Mutating an antibody Fv against an HPr domain-containing protein

Target, an HPr domain-containing protein from Bacillaceae: MKTYFMIQEKIKPAWIQEMVIKANEFEKCQIYLECNALRINAKSQLSMSLLNGMQGVCCVSAHGENSRTAVDALRSLGTKVLN

Starting Fv, numbered sequentially along each chain: VH: EVQLVESGGGLVQPGGSLRLSCAASGFTSRLAAIHWVRQAPGKGLEWVASIRAEFDQTSYADSVKGRFTISADTSKNTAYLQMNSLRAEDTAVYYCARDGEDDDVVLEDYFAYWGQGTLVTVSS VL: DIQMTQSPSSLSASVGDRVTITCRASQSIFDDLAWYQQKPGKAPKLLIYSASTLQSGVPSRFSGSRSGTDFTLTISSLQPEDFATYYCQQHWNLPLTFGQGTKVEIK

A model of the two together, with the target as the first chain:
Amino acid sequence: MKTYFMIQEKIKPAWIQEMVIKANEFEKCQIYLECNALRINAKSQLSMSLLNGMQGVCCVSAHGENSRTAVDALRSLGTKVLN
Amino acid sequence: EVQLVESGGGLVQPGGSLRLSCAASGFTSRLAAIHWVRQAPGKGLEWVASIRAEFDQTSYADSVKGRFTISADTSKNTAYLQMNSLRAEDTAVYYCARDGEDDDVVLEDYFAYWGQGTLVTVSS
Amino acid sequence: DIQMTQSPSSLSASVGDRVTITCRASQSIFDDLAWYQQKPGKAPKLLIYSASTLQSGVPSRFSGSRSGTDFTLTISSLQPEDFATYYCQQHWNLPLTFGQGTKVEIK
């Protein structure tokens, strides 16, 4: 499953940390985030750090158990302004 | 219900231009992409272009980049394909298509809804 | 780009036969594969998406399965109206790509 959302401000470390924590709540689901043609494992703090400073449209995708719930949760969290 | 209707096909000379329209009705999701898929006579299916109007996000197949422009008028629920510098290999039936998720959350790039197709013939 | 290799290119079968069509992706696409049926002069019709999810209104004799990058469309008991060409399509990554098609002929 996939969806798209807009990052209104540049991605910051706090946003990355919250997204990684949320993604890891979905144990039986593979989750990816794509921003600016860079697709990465949303459960990996190290990989997600590559998104620091990016802005614009992102795509979150999930495959496995509870994939719809995962996509919705990450989209909802990702659209919030977190600092 | 859900309908997609293409128009604007016809006969054109190489180097010419055409504009195709895809009128959509019965959809409730504004996040869905509209796609153009073509099929040359006796051949398989080829994805051409996509638009997500809410994000002003467009994508093109390499075979049409720089020649074709996809756009949308959300007030009319209509997508357009402007085809310039047409070549003989662009001869095909052009379909517009949309995913099957009538949903504000989930978007997928499979084609649940198809128009009837409009024929574009590029010939001297 | 993700290449979709579909086989066989054509087959002949009798009404009531079990028919199997395969599609192989050149790289991982997870479950992001769709199957379409197309009859002459008509637009394609979606049968299955996400590898195994049956589209609403499609008869239950159609099913899809995945093993790694190999995908299978199965028609459990072929009907006269199933004479058509079948295409697979990956919906994981751009450019969206289709298999070359399988023509099913009814004896």
């Amino acid at each position: 499953m996939k969806t798209y959302f807009m990052i209104q401000e540049k991605i910051k470390p706090a946003w990355i940390q919250e997204m990684v924590i949320k993604a890891n709540e979905f144990e039986k689901c593979q989750i990816y985030l794509e921003c600016n043609a860079l697709r990465i494992n949303a459960k990996s703090q190290l990989s997600m750090s590559l998104l620091n400073g990016m802005q614009g449209v992102c795509c979150v995708s999930a495959h496995g158990e509870n994939s719809r719930t995962a996509v919705d949760a990450l989209r909802s969290l990702g659209t919030k302004v977190l600092n | 219900e859900v309908q997609l209707v293409e128009s604007g096909g016809g006969l054109v000379q190489p180097g010419g231009s055409l504009r195709l329209s895809c009128a959509a009705s019965g959809f409730t999701s504004r996040l869905a992409a509209i796609h153009w898929v073509r099929q040359a006579p006796g051949k398989g299916l080829e994805w051409v272009a996509s638009i997500r109007a809410e994000f002003d996000q467009t994508s093109y197949a390499d075979s049409v980049k720089g020649r074709f422009t996809i756009s949308a008028d959300t007030s009319k629920n209509t997508a357009y394909l402007q085809m310039n510098s047409l070549r003989a290999e662009d001869t095909a039936v052009y379909y517009c298509a949309r995913d099957g998720e009538d949903d504000d959350v989930v978007l997928e790039d499979y084609f649940a809804y198809w128009g009837q197709g409009t024929l574009v013939t590029v010939s001297s | 780009d993700i290449q979709m290799t579909q086989s066989p290119s054509s087959l002949s079968a009798s009404v009531g036969d079990r028919v199997t069509i395969t599609c192989r992706a050149s790289q991982s696409i997870f479950d992001d594969l769709a199957w379409y049926q197309q009859k002459p002069g008509k637009a394609p019709k979606l049968l299955i998406y996400s590898a195994s999810t049956l589209q609403s209104g499609v008869p239950s004799r159609f099913s899809g399965s995945r093993s790694g990058t190999d995908f299978t469309l199965t028609i459990s008991s072929l009907q006269p109206e199933d004479f058509a060409t079948y295409y697979c399509q990956q919906h994981w990554n751009l450019p969206l790509t289709f298999g070359q098609g399988t023509k099913v002929e009814i004896k």

All structures and binding outcomes described here were computed predictions, not measurements.

1. Taken as a pair, heavy-chain R52K+L107E were predicted to bind the target less tightly than the parent sequence, here the starting Fv. Both positions still lay against target Y4, and heavy-chain E107 kept the backbone hydrogen bond with target K2. Heavy-chain E101 even gained a salt bridge to target R68. The contacts did not explain the loss, though a carboxylate may be costly to bury against an aromatic ring.

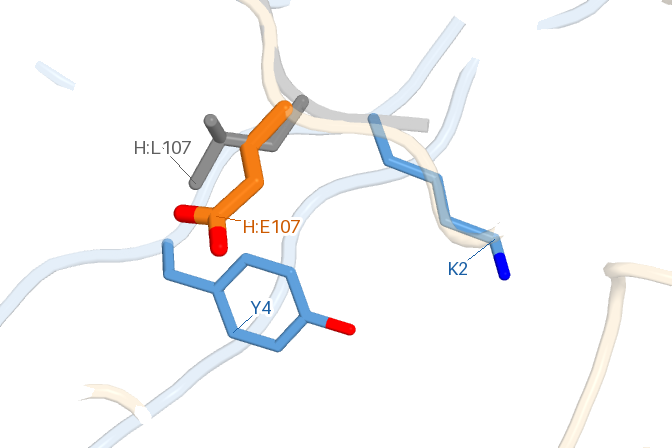
Heavy-chain L107E beside target K2 and Y4, with the old side chain gray, the new one orange and target residues blue. Dashes in these pictures mark polar contacts in a single prediction; the discussion ignores those that don't recur across predictions.

2. Heavy-chain Q57Y+E108F with light-chain N93Y was flagged for a large predicted affinity loss. In the parent sequence, heavy-chain E108 hydrogen-bonded to the backbone of target M1 and K2, and light-chain N93 to target R39. A phenylalanine side chain cannot make such bonds, but the mutant could not be placed reliably, so the cause remained uncertain.

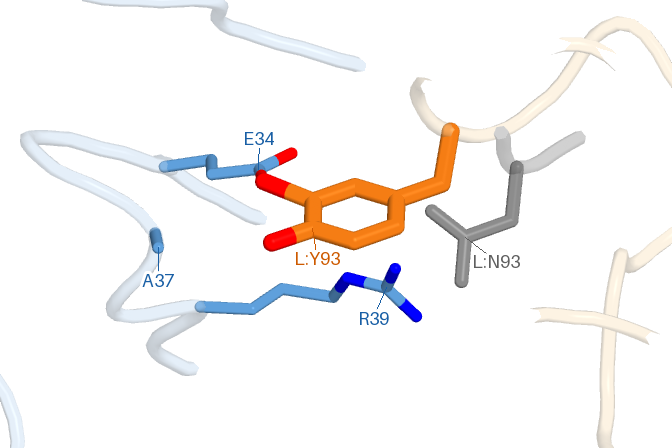
Light-chain N93Y with target E34, A37 and R39.

3. Modeling suggested that, with heavy-chain D103Q+L107F and light-chain F30Y, the binder lost much of its affinity. Glutamine removed the charge that had paired with target R68. The other mutations enlarged side chains resting on target Y4 and on target Q30, Y32 and H63, respectively. Crowding was possible, but no dependable complex emerged to show it.

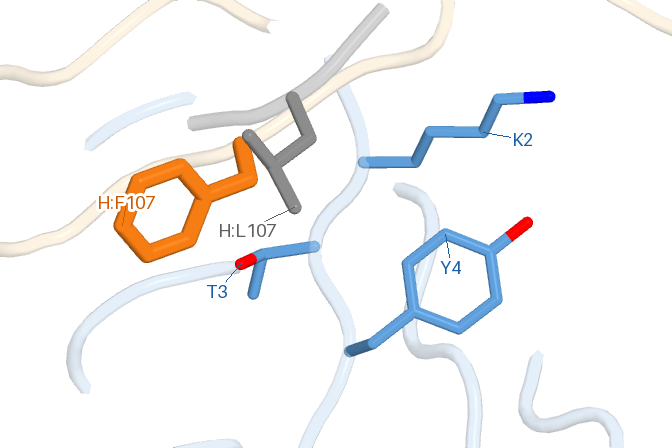
Heavy-chain L107F with target K2, T3 and Y4.

4. Heavy-chain R52E+V106I+L107F with light-chain D32Y left the predicted hold on the target far looser, and the binding geometry unresolved. The set reversed a charge beside target Y4 and added bulk where heavy-chain V106 and L107 had fitted against target M1, R68 and Y4. This second loss involving L107F hinted that a ring fitted poorly there, without isolating it.

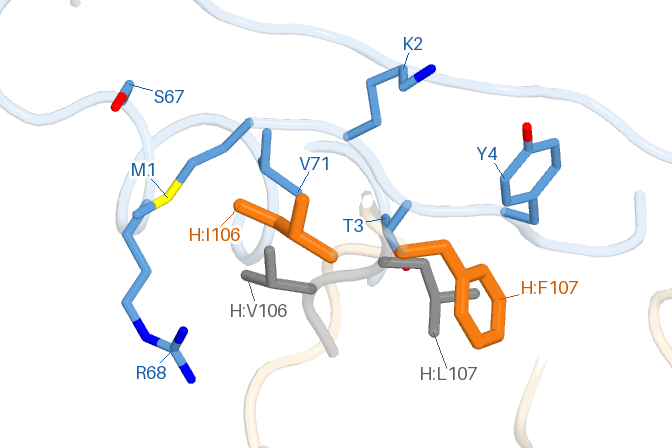
Heavy-chain L107F+V106I laid onto the parent sequence's pose, near target M1, K2, Y4 and R68.

5. For heavy-chain F55L+D103T with light-chain F30K+N93E, the predicted call was reduced binding. Two aromatic rings disappeared together: heavy-chain F55 had covered target Y4, F5 and V57, and light-chain F30 the patch around target Y32. The acidic partner of target R68 went too. Without a trustworthy model of the complex, these effects could not be separated.

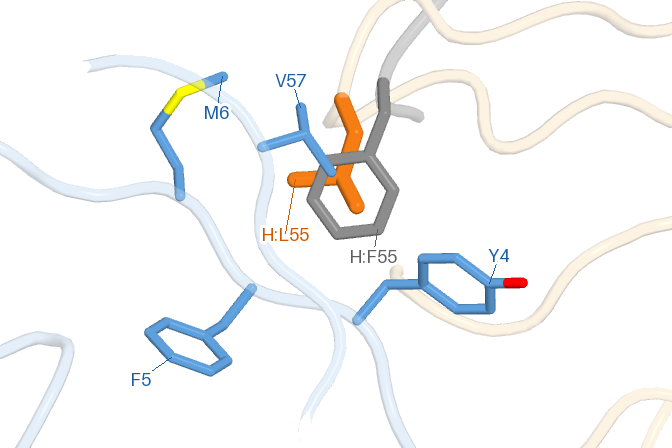
Heavy-chain F55L with target Y4, F5, M6 and V57.

6. Taken together, heavy-chain R52K+F55W and light-chain F30V were predicted to tighten binding. In CDR-H2, lysine kept the contact with target Y4, while tryptophan offered a broader ring to target Y4, F5 and V57. Light-chain V30 gave up target Q30 but kept Y32 and H63. Light-chain D31 and D32 gained hydrogen bonds to target H63, perhaps because the smaller valine let CDR-L1 settle closer. This mutant became the parent sequence.

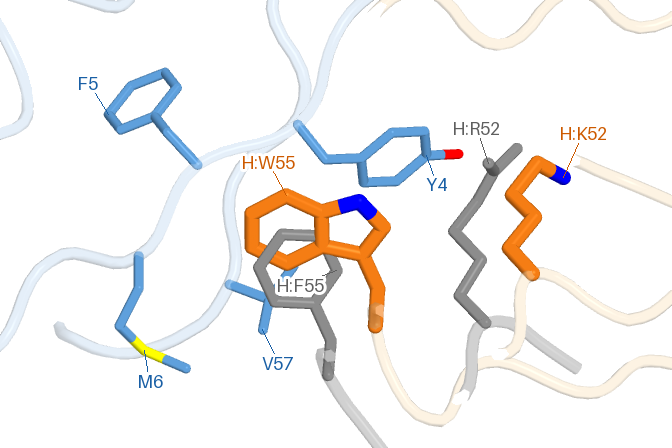
Heavy-chain F55W+R52K with target Y4, F5, M6 and V57.

7. Heavy-chain D109S with light-chain V30A+D32G drew a flag for a steep drop in predicted affinity. Each mutation trimmed a working side chain. Heavy-chain D109 had formed a salt bridge with target K2, light-chain V30 had touched target Y32 and H63, and light-chain D32 had hydrogen-bonded to that histidine. Weakening both patches at once may explain why the mutant found no convincing orientation.

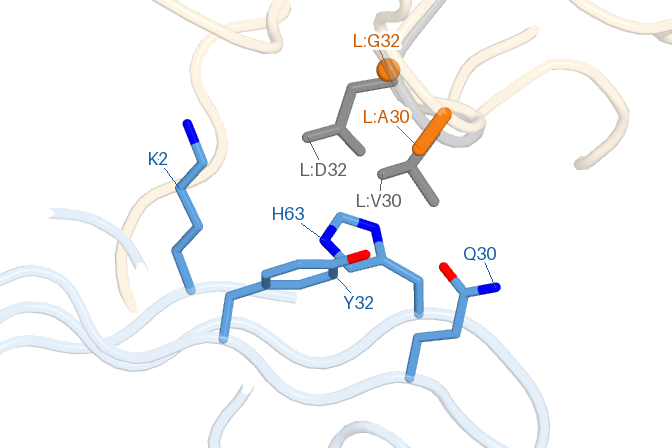
Light-chain V30A+D32G overlaid on the parent sequence's pose, with target K2, Q30, Y32 and H63.

8. Modeling indicated that heavy-chain K52M+D103E with light-chain W92S cost a great deal of affinity, leaving the bound arrangement uncertain. Light-chain W92 had spread across target Y32, R39 and H63, a surface that serine is too small to cover. That seemed the likeliest cause, although the heavy-chain mutations beside target Y4 and R68 could have contributed.

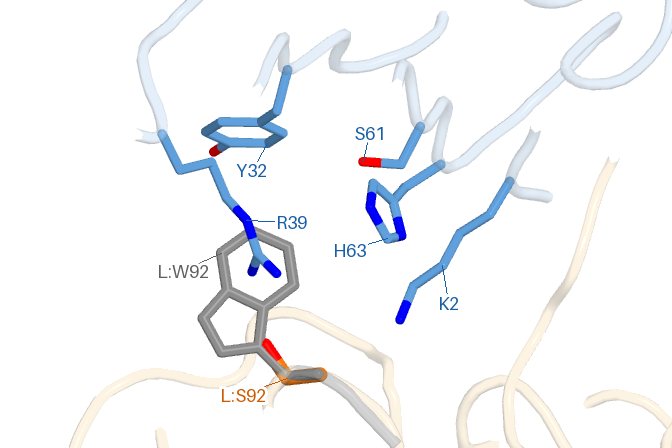
Light-chain W92S laid onto the parent sequence's pose, with target K2, Y32, R39, S61 and H63.

9. Heavy-chain V106T+L107Y left the modeled grip looser than that of the parent sequence. Threonine traded packing against target R68 for a hydrogen bond, and tyrosine touched target K2, T3 and Y4 while hydrogen-bonding to Y4. Elsewhere, hydrogen bonds vanished between heavy-chain E108 and target K2, and between light-chain D31 and target H63. The added contacts may not have repaid those losses and the cost of stripping water from two hydroxyls.

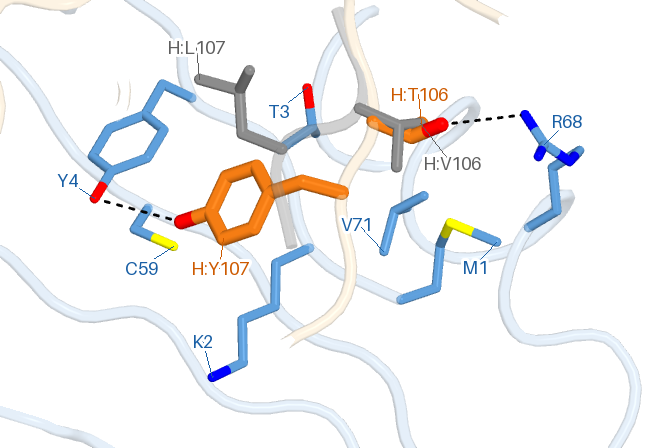
Heavy-chain L107Y+V106T with target M1, K2, T3, Y4 and R68.

10. For heavy-chain E108D with light-chain N93Y, the prediction was enhanced binding. The shorter aspartate released target M1 but kept a hydrogen bond to the backbone of target K2 and nestled against that residue. The tyrosine exchanged a bond to target R39 for contact with E34 and a bond to the A37 backbone. Heavy-chain D109 also gained a hydrogen bond to target Y4. A snugger CDR-H3 or a longer reach from CDR-L3 could have helped, and both mutations were carried forward.

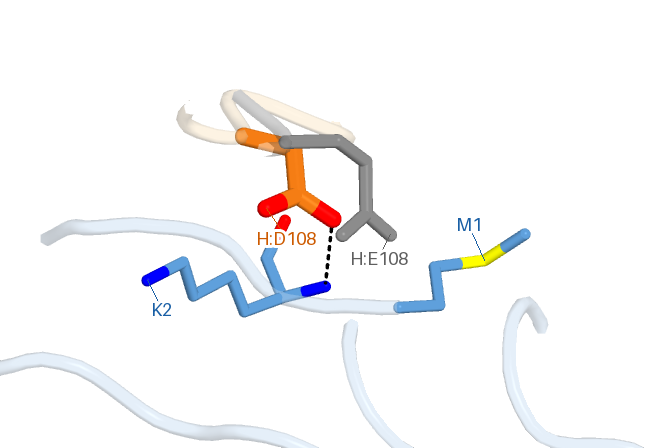
Heavy-chain E108D with target M1 and K2.

11. Modeling suggested that, upon heavy-chain W55L+Q57Y+E101W+D103S, the binder gained affinity. Leucine kept target Y4 and F5 but surrendered M6 and V57, while the new tyrosine covered Y4 and V57. Heavy-chain position 101, previously without a stable contact, now laid a tryptophan against target M1 and R68. Serine gave up the salt bridge to R68, and heavy-chain D108 lost its bond to target K2, so the new aromatic packing plausibly outweighed these polar losses. All four mutations entered the parent sequence.

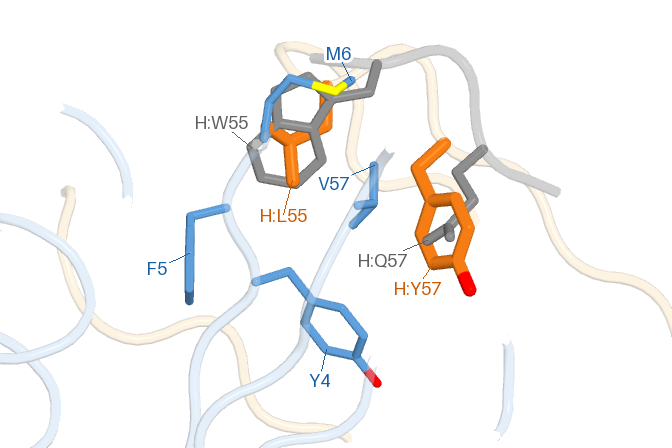
Heavy-chain W55L+Q57Y with target Y4, F5, M6 and V57.

12. Heavy-chain K52Y+L107S+F111M with light-chain D32K was flagged for a major loss of computed affinity. Heavy-chain K52 and L107 had both leaned on target Y4, whereas the other two positions had made little or no target contact. Disturbed packing around Y4 was a reasonable guess, though the modeled complex was too uncertain to confirm it.

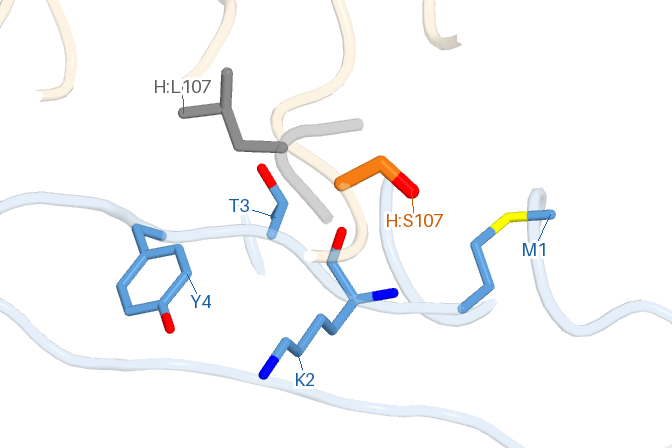
Heavy-chain L107S overlaid on the parent sequence's pose, with target M1, K2, T3 and Y4.

13. Heavy-chain D108G+D109E with light-chain L94M left the expected hold much weaker, with no well-defined binding mode. Both aspartates had pressed against target K2, and D109 had supplied the salt bridge and a hydrogen bond to target Y4. Light-chain L94 had only grazed Y4. Glutamate preserved the charge but perhaps misplaced it, and glycine may have slackened the loop.

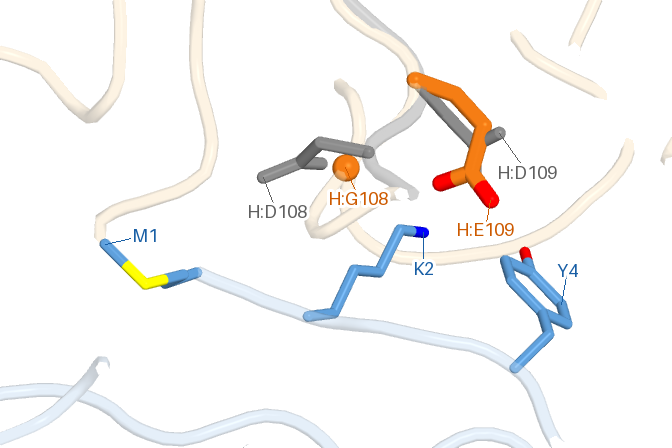
Heavy-chain D109E+D108G laid onto the parent sequence's pose, with target M1, K2 and Y4.

14. For heavy-chain L107Y+D108N with light-chain Y93F, the predicted call was sharply reduced binding. Lacking the hydroxyl, light-chain F93 touched target E34, A37 and R39 but lost the hydrogen bond to A37. Heavy-chain Y107 lost the backbone bond to target T3, and heavy-chain V105 slipped off target D72. Heavy-chain N108 gained a bond to the backbone of target K2 but removed a negative charge near that lysine. Any of these losses could have mattered.

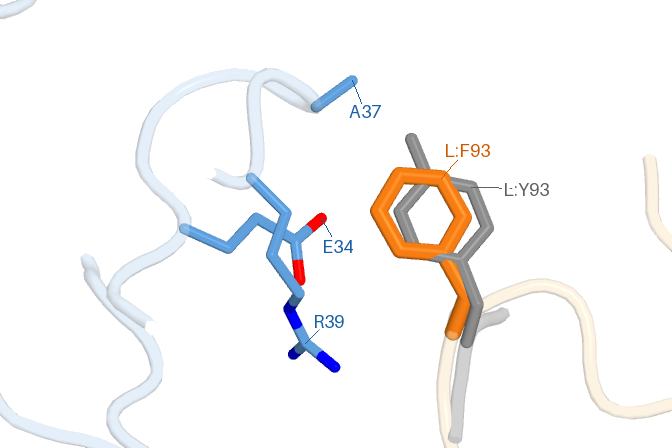
Light-chain Y93F with target E34, A37 and R39.

15. Taken as a set, heavy-chain Y57E+L107M+D108G and light-chain D32P were predicted to weaken binding greatly. Glutamate replaced a ring that had covered target Y4 and V57, while methionine and glycine altered the CDR-H3 stretch running along target K2 to Y4. Proline may also have distorted CDR-L1. No reliable placement was available to distinguish these possibilities.

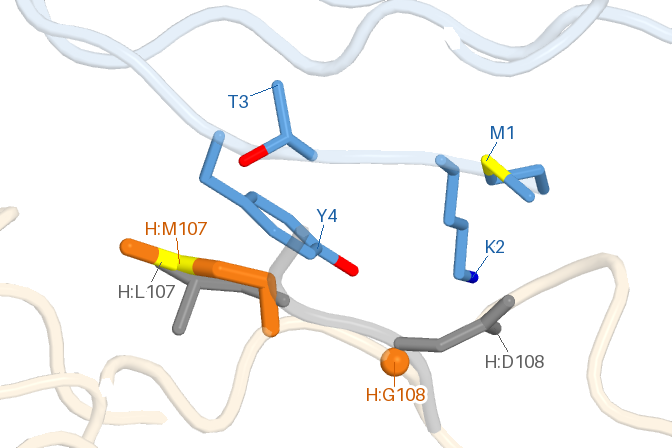
Heavy-chain L107M+D108G overlaid on the parent sequence's pose, with target M1, K2, T3 and Y4.

The best design was mutant 11, carrying heavy-chain R52K+F55L+Q57Y+E101W+D103S+E108D and light-chain F30V+N93Y. It was predicted to bind far better than the starting Fv, with moderate confidence in the modeled interface.

Final sequence: VH: EVQLVESGGGLVQPGGSLRLSCAASGFTSRLAAIHWVRQAPGKGLEWVASIKAELDYTSYADSVKGRFTISADTSKNTAYLQMNSLRAEDTAVYYCARDGWDSDVVLDDYFAYWGQGTLVTVSS VL: DIQMTQSPSSLSASVGDRVTITCRASQSIVDDLAWYQQKPGKAPKLLIYSASTLQSGVPSRFSGSRSGTDFTLTISSLQPEDFATYYCQQHWYLPLTFGQGTKVEIK

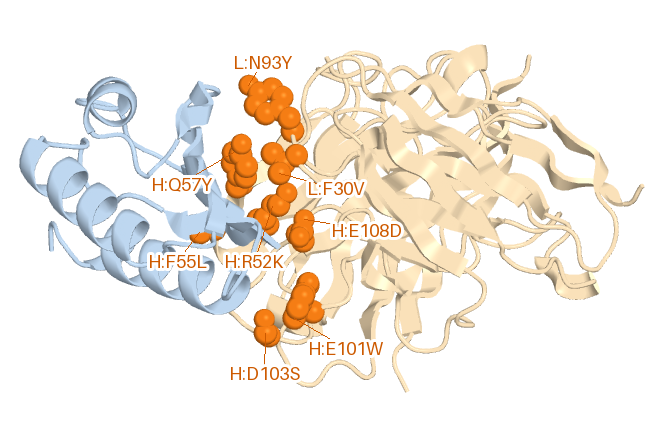
The final complex, with the target pale blue, the binder pale orange and side chains that differ from the start as orange spheres.

The predictions favored a CDR-H3 whose backbone bonded to target K2 and T3 through heavy-chain V105 and L107, with short acidic side chains at heavy-chain 108 and 109 beside target K2. Around this core they favored nonpolar and aromatic packing: heavy-chain L55 and Y57 on the target Y4, F5 and V57 patch, and heavy-chain W101 on target M1 and R68. The preferred light-chain residues were a compact V30 and a hydrogen-bonding D31 near target H63, a broad W92 across target Y32, R39 and H63, and Y93 reaching the backbone of target A37.

The predictions argued against replacing heavy-chain L107 or D109, putting glycine at heavy-chain 108, shrinking light-chain W92 or changing light-chain D32. Every mutant that did so fared worse, although each carried other mutations too, so these preferences were inferred from combinations.